# A nanobody against an Orchesella cincta metalloendopeptidase

The target is a metalloendopeptidase from the springtail Orchesella cincta, possibly a single domain of the full protein. Its binding site combines a helix near the N terminus, an aromatic-rich loop and a short strand.

Target sequence: MEDNNARALIKEAASELQEILPCVKFWVWPKGRAPLKYKETFIHVMKSGNGCSSHVGKKPSGSQKMKLDSKCMKLGTIIHEMIHALGFHHEQSRPDRDDYVEVNFDNIREGKQNNFKKYDYNEVSTFGVPYNPKSITQYSSKAFSANGEPTILTINGKRISNSKRLQKTDIIKLKRMYKC

The binder is a 126-residue nanobody, numbered sequentially rather than by an antibody scheme.

Starting design: QVQLQESGGGLVQAGGSLRLSCAASGNIYDDYTGGWYRQAPGKERELVASINFLGNADYADSVKGRFTISRDNAKNTVYLQMNSLKPEDTAVYYCAAVDGLVLGLRPPEEKDYDYWGQGTQVTVSS

Predicted complex (target, then binder):
Amino acid sequence: MEDNNARALIKEAASELQEILPCVKFWVWPKGRAPLKYKETFIHVMKSGNGCSSHVGKKPSGSQKMKLDSKCMKLGTIIHEMIHALGFHHEQSRPDRDDYVEVNFDNIREGKQNNFKKYDYNEVSTFGVPYNPKSITQYSSKAFSANGEPTILTINGKRISNSKRLQKTDIIKLKRMYKC
Amino acid sequence: QVQLQESGGGLVQAGGSLRLSCAASGNIYDDYTGGWYRQAPGKERELVASINFLGNADYADSVKGRFTISRDNAKNTVYLQMNSLKPEDTAVYYCAAVDGLVLGLRPPEEKDYDYWGQGTQVTVSS
Repeated sequence: MEDNNARALIKEAASELQEILPCVKFWVWPKGRAPLKYKETFIHVMKSGNGCSSHVGKKPSGSQKMKLDSKCMKLGTIIHEMIHALGFHHEQSRPDRDDYVEVNFDNIREGKQNNFKKYDYNEVSTFGVPYNPKSITQYSSKAFSANGEPTILTINGKRISNSKRLQKTDIIKLKRMYKC
Repeated sequence: QVQLQESGGGLVQAGGSLRLSCAASGNIYDDYTGGWYRQAPGKERELVASINFLGNADYADSVKGRFTISRDNAKNTVYLQMNSLKPEDTAVYYCAAVDGLVLGLRPPEEKDYDYWGQGTQVTVSS
């Protein structure tokens, strides 16, 4: 019986997402058998010792990995990772992010600078929704800090905290992505 | 090992109702996907209904509006309420389940179910 707490949290996260997005339903499938059909999204939950992560964006085929260590067992974290598996990128990777936030690359841990890369409009969609520093996918000012100083601030110099709940802007984007 | 036990089958007149139960026992997670399949004599086994762990259902076109799949997670039991039965519904009904750690956005197919019951006969007389 491996990690009943993780299964309970994933079920709760799926329930919350389904209430918001009734057209997005999650079905349990057998371990290790990927769907044969092109463009289907599958989420493989895996134990990890290295924090919480998932593949960002839709894959054309095959499973999306969602890696969780024991310190990531919080509902908000699981929802965040499931949103990535459903096809979302981080808010601060938006092409227009420099109008809203300032990234200080000098404060980012060595080898982590690519986590703050900006995509172009051919790679991601804003879904017609304004930038929201409170998005569930927005990095906090502490993300990847090498020295305890902010890695990202609003353009007005304000600190950004982690959101633990879907924002209205996040919900609108999800509904537009899945045509609910 | 996981075992599935069907009950509730039998003989019923056309227009009648039956309720099938599928009790899952053994080492099965309560987030399993459940399914009902049926096989009439001389035919391939076909999907009747599927249900996810949150109670969302998918139905074959031939039973929509007449059959209702439901579940009681505390009992690890899936039900199939069959109303307005027709002679064409005569078949052996099999329950099926899968409880892997993979989430998909559509129901599993027949080949994806790991656990199967032995079947229960439903006979609808005209």

All structures and binding outcomes here come from computation, not experiment. Each variant is built on the running best and compared with it.

## CDR2 and CDR3 along the aromatic loop

The first variant, S50R/L105F, sharply decreases predicted affinity. Originally, S50 in CDR2 rests against target W27, and L105 in CDR3 against target F26 and L86. The variant has no reliable modelled placement, so crowding of W27 by the long arginine is only a possibility.

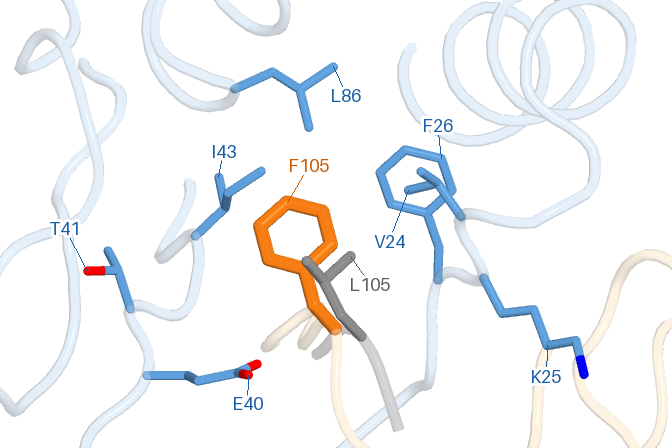
L105F near target F26, T41 and L86, with the old side chain gray, the new one orange and target residues blue. The close-ups each come from a single predicted structure, whose polar contacts are dashed; the text goes by what most predictions agree on, which may be fewer bonds.

N56D/D114P is computed to be favorable and becomes the running best. In CDR2, D56 keeps the hydrogen bond to target Q18 and adds a salt bridge with target K25, a plausible benefit of placing an acid beside a lysine. In CDR3, P114 gives up a salt bridge with target R33 and finds no lasting partner.

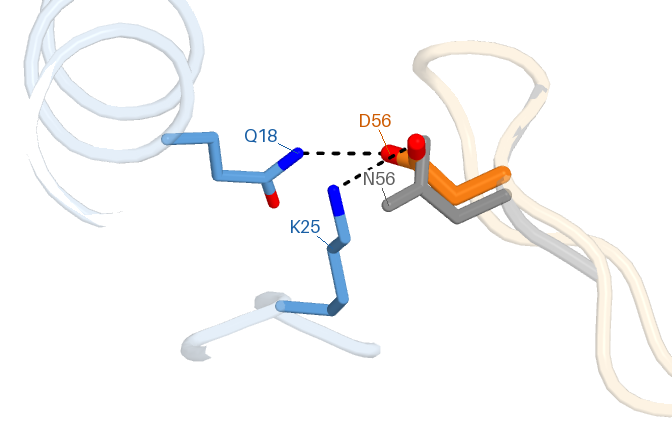
N56D beside target Q18 and K25.

With F53V/L103P, predicted affinity decreases steeply, and no dependable complex emerges. Binder F53 had spanned target K11, A14, F26 and V28, a reach valine lacks. Binder L103 had paired its backbone with target I43, which proline, having no amide hydrogen, may disrupt.

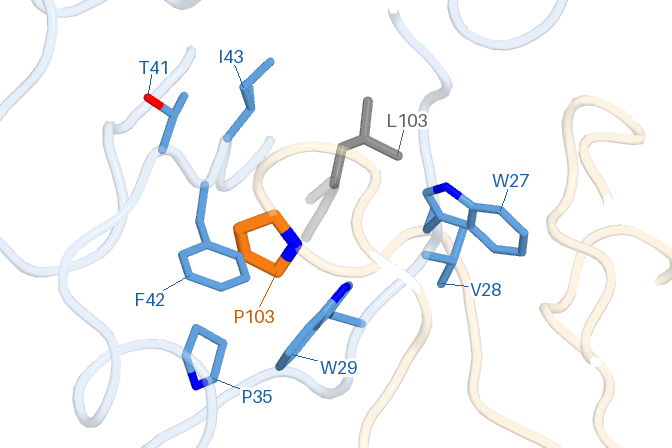
L103P laid onto the earlier pose, near target V28, F42 and I43.

D56P/D112S is computed to be strongly unfavorable. Binder P56 still touches target Q18 and K25, but without the hydrogen bond or salt bridge. In CDR3, S112 stays against target W29 and P30 while losing the salt bridge to K37 and hydrogen bond to Y38. Both acids appear well suited to their lysine neighbors.

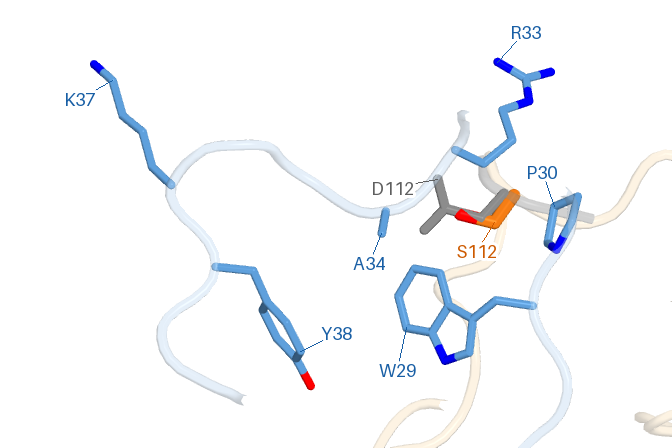
D112S among target W29, P30, K37 and Y38.

## CDR1 and the middle of CDR3

Y29E/G104I/D112W brings a large decrease in predicted affinity and leaves the binding geometry uncertain. Y29 in CDR1 had leaned on target R7, while binder G104 bonded to the backbone of target W27. Isoleucine may not fit that close approach, and tryptophan cannot replace the charge pairing of binder D112.

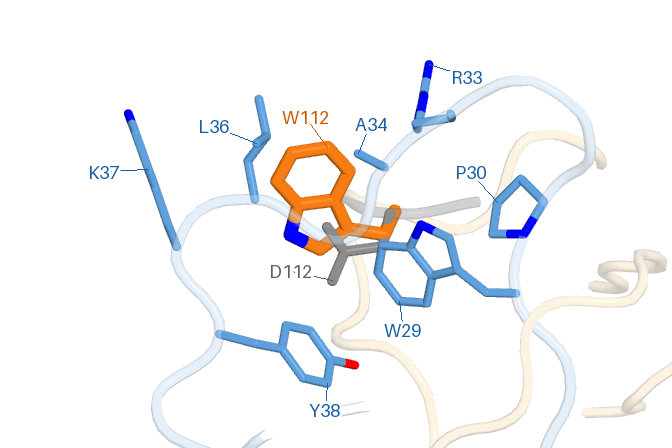
D112W near target W29, K37 and Y38.

For Y29E/I51M/P107W, the computed result is also very unfavorable, with no trustworthy pose. Binder I51 only grazed target W27, whereas P107 sat against it, possibly leaving little room for tryptophan. Y29E has so far appeared only with other substitutions, so its own effect is unknown.

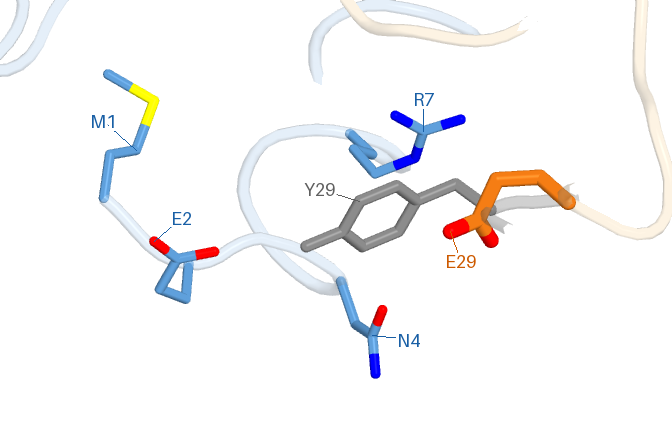
Y29E near target N4 and R7.

Predicted affinity decreases with D56Y/L105K. Binder Y56 contacts target K25 and W27 but forfeits the aspartate's polar bonds. Binder K105 abandons target F26, T41 and L86 and lies near target K58, where like charges probably repel.

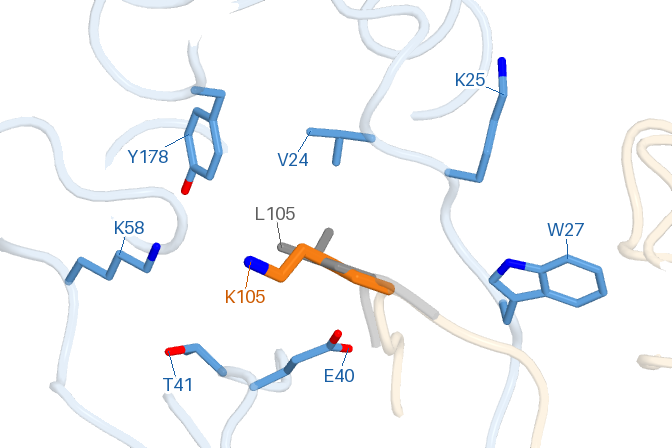
L105K near target T41 and K58.

D31Y/L105F increases predicted affinity and is carried forward. In CDR1, Y31 trades a salt bridge with target R7 for broad contact with R7, I10, K11 and V28. Binder F105 retains the leucine's partners and adds target V24. Both rings plausibly cover more nonpolar surface. The presence of L105F here suggests that S50R was the liability in the first variant.

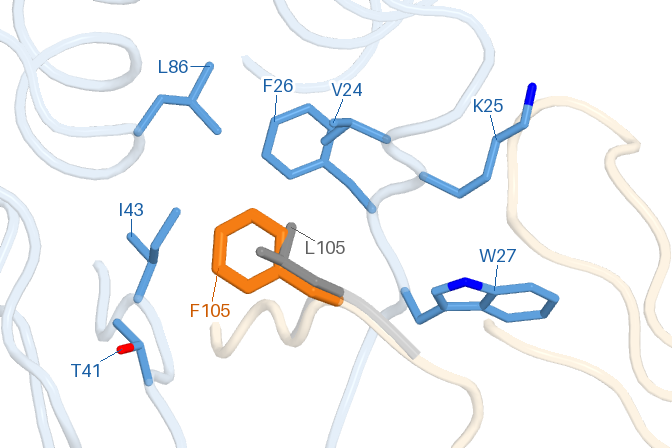
L105F among target V24, F26, T41 and L86.

L103H/F105W is computed to be highly unfavorable and yields no credible complex. Binder L103 had nestled against target V28 and I43, nonpolar surroundings that may suit histidine poorly. Tryptophan could also exceed the space that binder F105 fills.

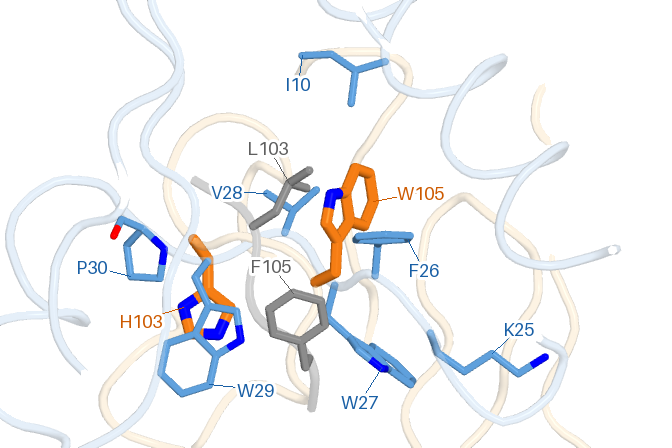
F105W and L103H laid onto the earlier pose, near target I10, F26 and V28.

Under Y32M/L103W, predicted affinity decreases greatly. Position 32 in CDR1 only brushes target V28, before and after. Binder W103 keeps its backbone bond and contact with target I43, exchanging V28 for I10 and F26. Binder Y31 meanwhile loses target I10, and binder Y29 loses target N4, suggesting that the large ring displaces CDR1.

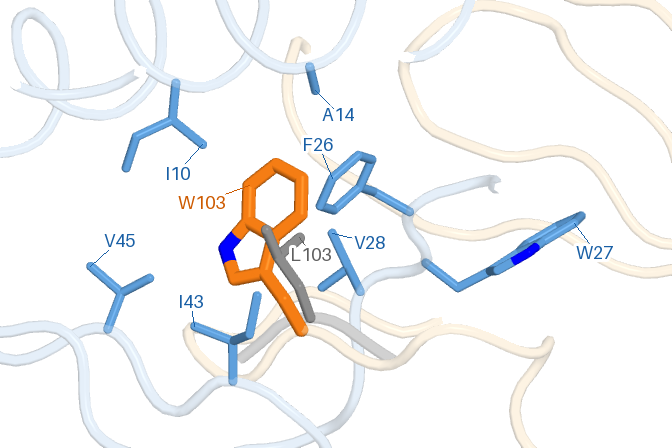
L103W among target I10, F26, V28 and I43.

## The rim and the backbone contacts

Y29S/F105Y/K111E is computed to be favorable, making it the new running best. Binder S29 largely withdraws from target N4, and Y105 keeps the same partners as phenylalanine. In CDR3, K111 had merely rested against target Y38, whereas E111 hydrogen-bonds to it and forms a salt bridge with target K37. This charge reversal is the likeliest source of the gain, though it is not tested alone.

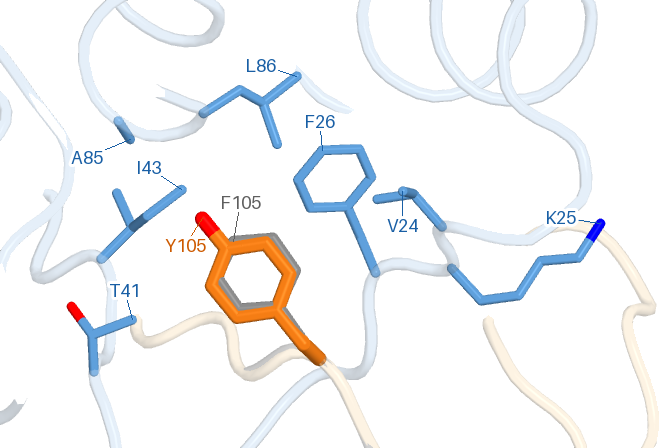
F105Y near target V24, F26, T41 and L86.

A large decrease in predicted affinity follows Y31D/R106I. Binder D31 regains its salt bridge with target R7 but loses I10 and V28. In CDR3, I106 preserves the backbone bond to target W29 and touches Y38, yet lacks the arginine's packing against W29 and salt bridge with E40. Either set of losses could matter.

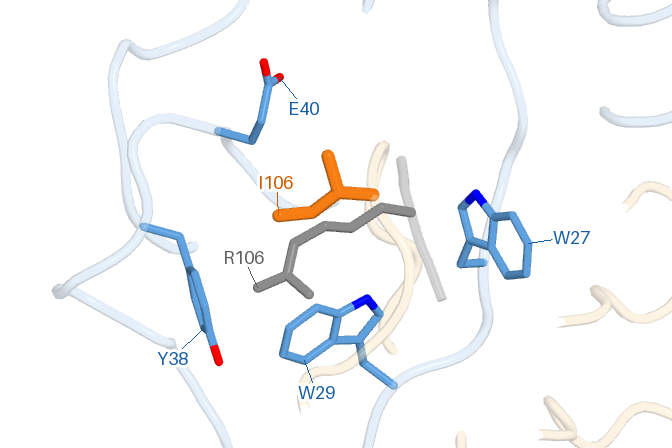
R106I beside target W29, Y38 and E40.

N52D/G104Y proves strongly unfavorable in the computation, and its placement is unresolved. N52 in CDR2 had hydrogen-bonded to the backbone of target F26, and aspartate cannot stand in for an amide as a donor. Tyrosine at binder position 104, like isoleucine earlier, may obstruct the backbone approach to target W27.

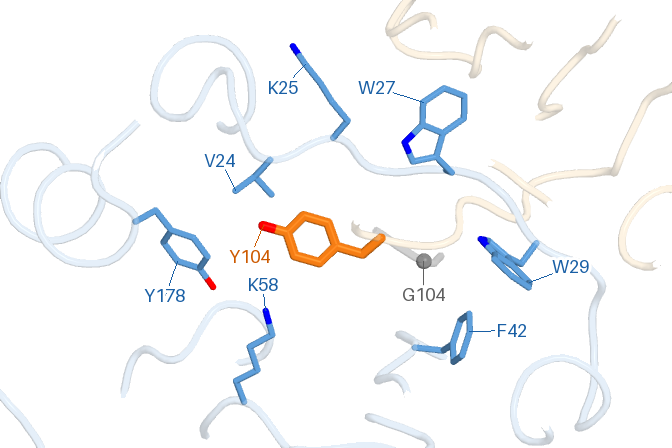
G104Y laid onto the earlier pose, near target K25, W27 and W29.

T33I/L103I decreases predicted affinity substantially, leaving no well-defined binding mode. T33 in CDR1 had touched target W27 and hydrogen-bonded to the backbone of V28, and isoleucine has no hydroxyl to offer. At binder position 103, the side chain remains nonpolar, but branching closer to the backbone may spoil its fit.

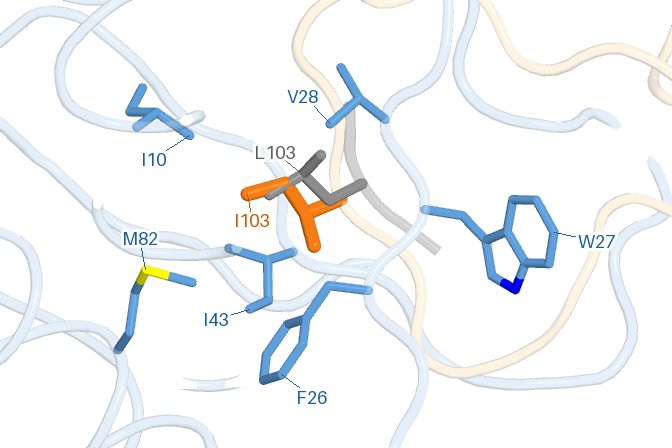
L103I near target F26, V28 and I43.

F53L/V98L is computed to be markedly unfavorable. Binder L53 keeps target K11 and V28 but no longer reaches A14 or F26. In CDR3, L98 adds target V28 to the valine's contacts with W29 and P30, while binder E111 loses its salt bridge with target K37. As with valine, a smaller residue at position 53 may underfill the site.

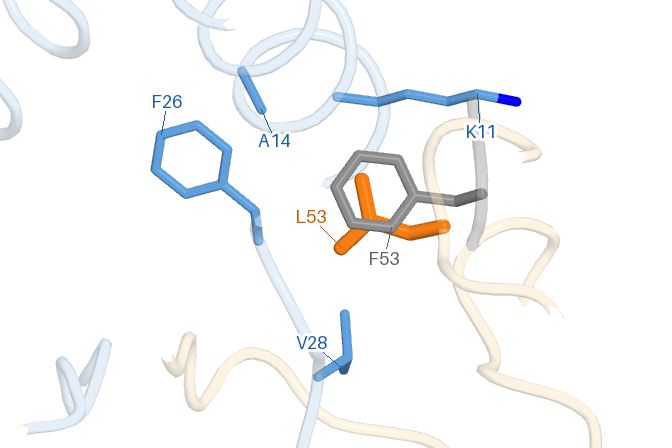
F53L among target K11, A14, F26 and V28.

With I51D/L103N, predicted affinity decreases sharply and the complex cannot be modelled with confidence. Asparagine would put a polar group where binder L103 meets target V28 and I43. Binder I51 hardly contacts the target, so any harm from aspartate may arise within the nanobody fold.

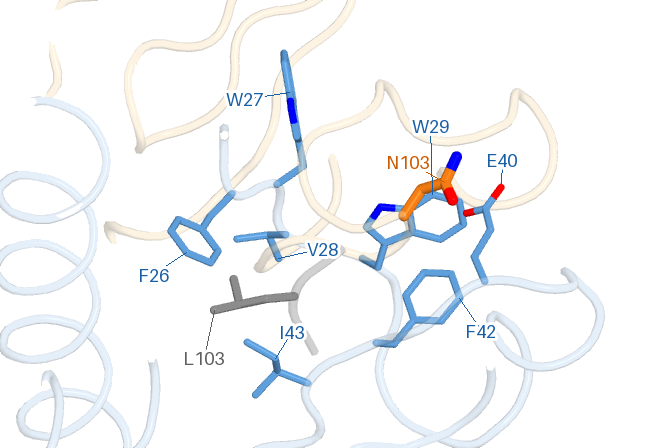
L103N laid onto the earlier pose, near target V28 and I43.

D99N/P108G is likewise computed to be very unfavorable, without a reliable pose. D99 in CDR3 only skims target V28 through K31, so its contacts explain little. Binder P108 had lain against target W29, and glycine would remove that ring and might loosen the loop.

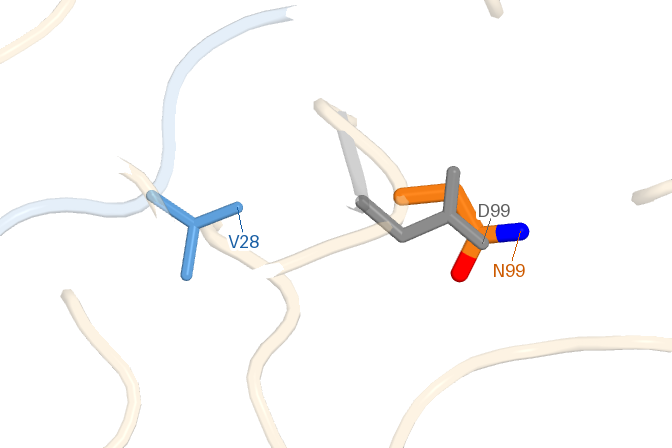
D99N laid onto the earlier pose, near target V28.

## The whole interface

The best design overall carries Y29S/D31Y/N56D/L105Y/K111E/D114P. Its predicted affinity is far higher than that of the start, and its interface is modelled with confidence.

Final design: QVQLQESGGGLVQAGGSLRLSCAASGNISDYYTGGWYRQAPGKERELVASINFLGDADYADSVKGRFTISRDNAKNTVYLQMNSLKPEDTAVYYCAAVDGLVLGYRPPEEEDYPYWGQGTQVTVSS

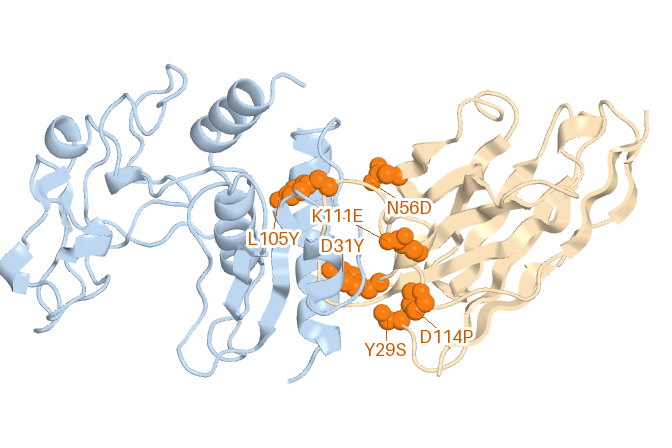
The final complex, with the target pale blue, the binder pale orange and side chains that differ from the start as orange spheres.

The predictions favor a CDR3 whose residues 101 to 104 and 106 bond through their backbones to target W27, W29, I43 and V45. Within that stretch they favor leucine at 103, glycine at 104, and phenylalanine or tyrosine at 105, against target V24, F26 and L86. Binder Y31 and F53 provide aromatic cover between the target's helix and loop, while T33 and N52 bond to the loop's backbone.

Around this core, the favored charges complement the target: binder D56 for K25, E111 and D112 for K37, and R106 for E40. Because substitutions always come in groups, these individual preferences remain inferences. The predictions argue against added bulk at binder positions 50, 104 and 107, a smaller side chain at 53, a positive charge at 105, and replacing L103 or the charge-paired residues.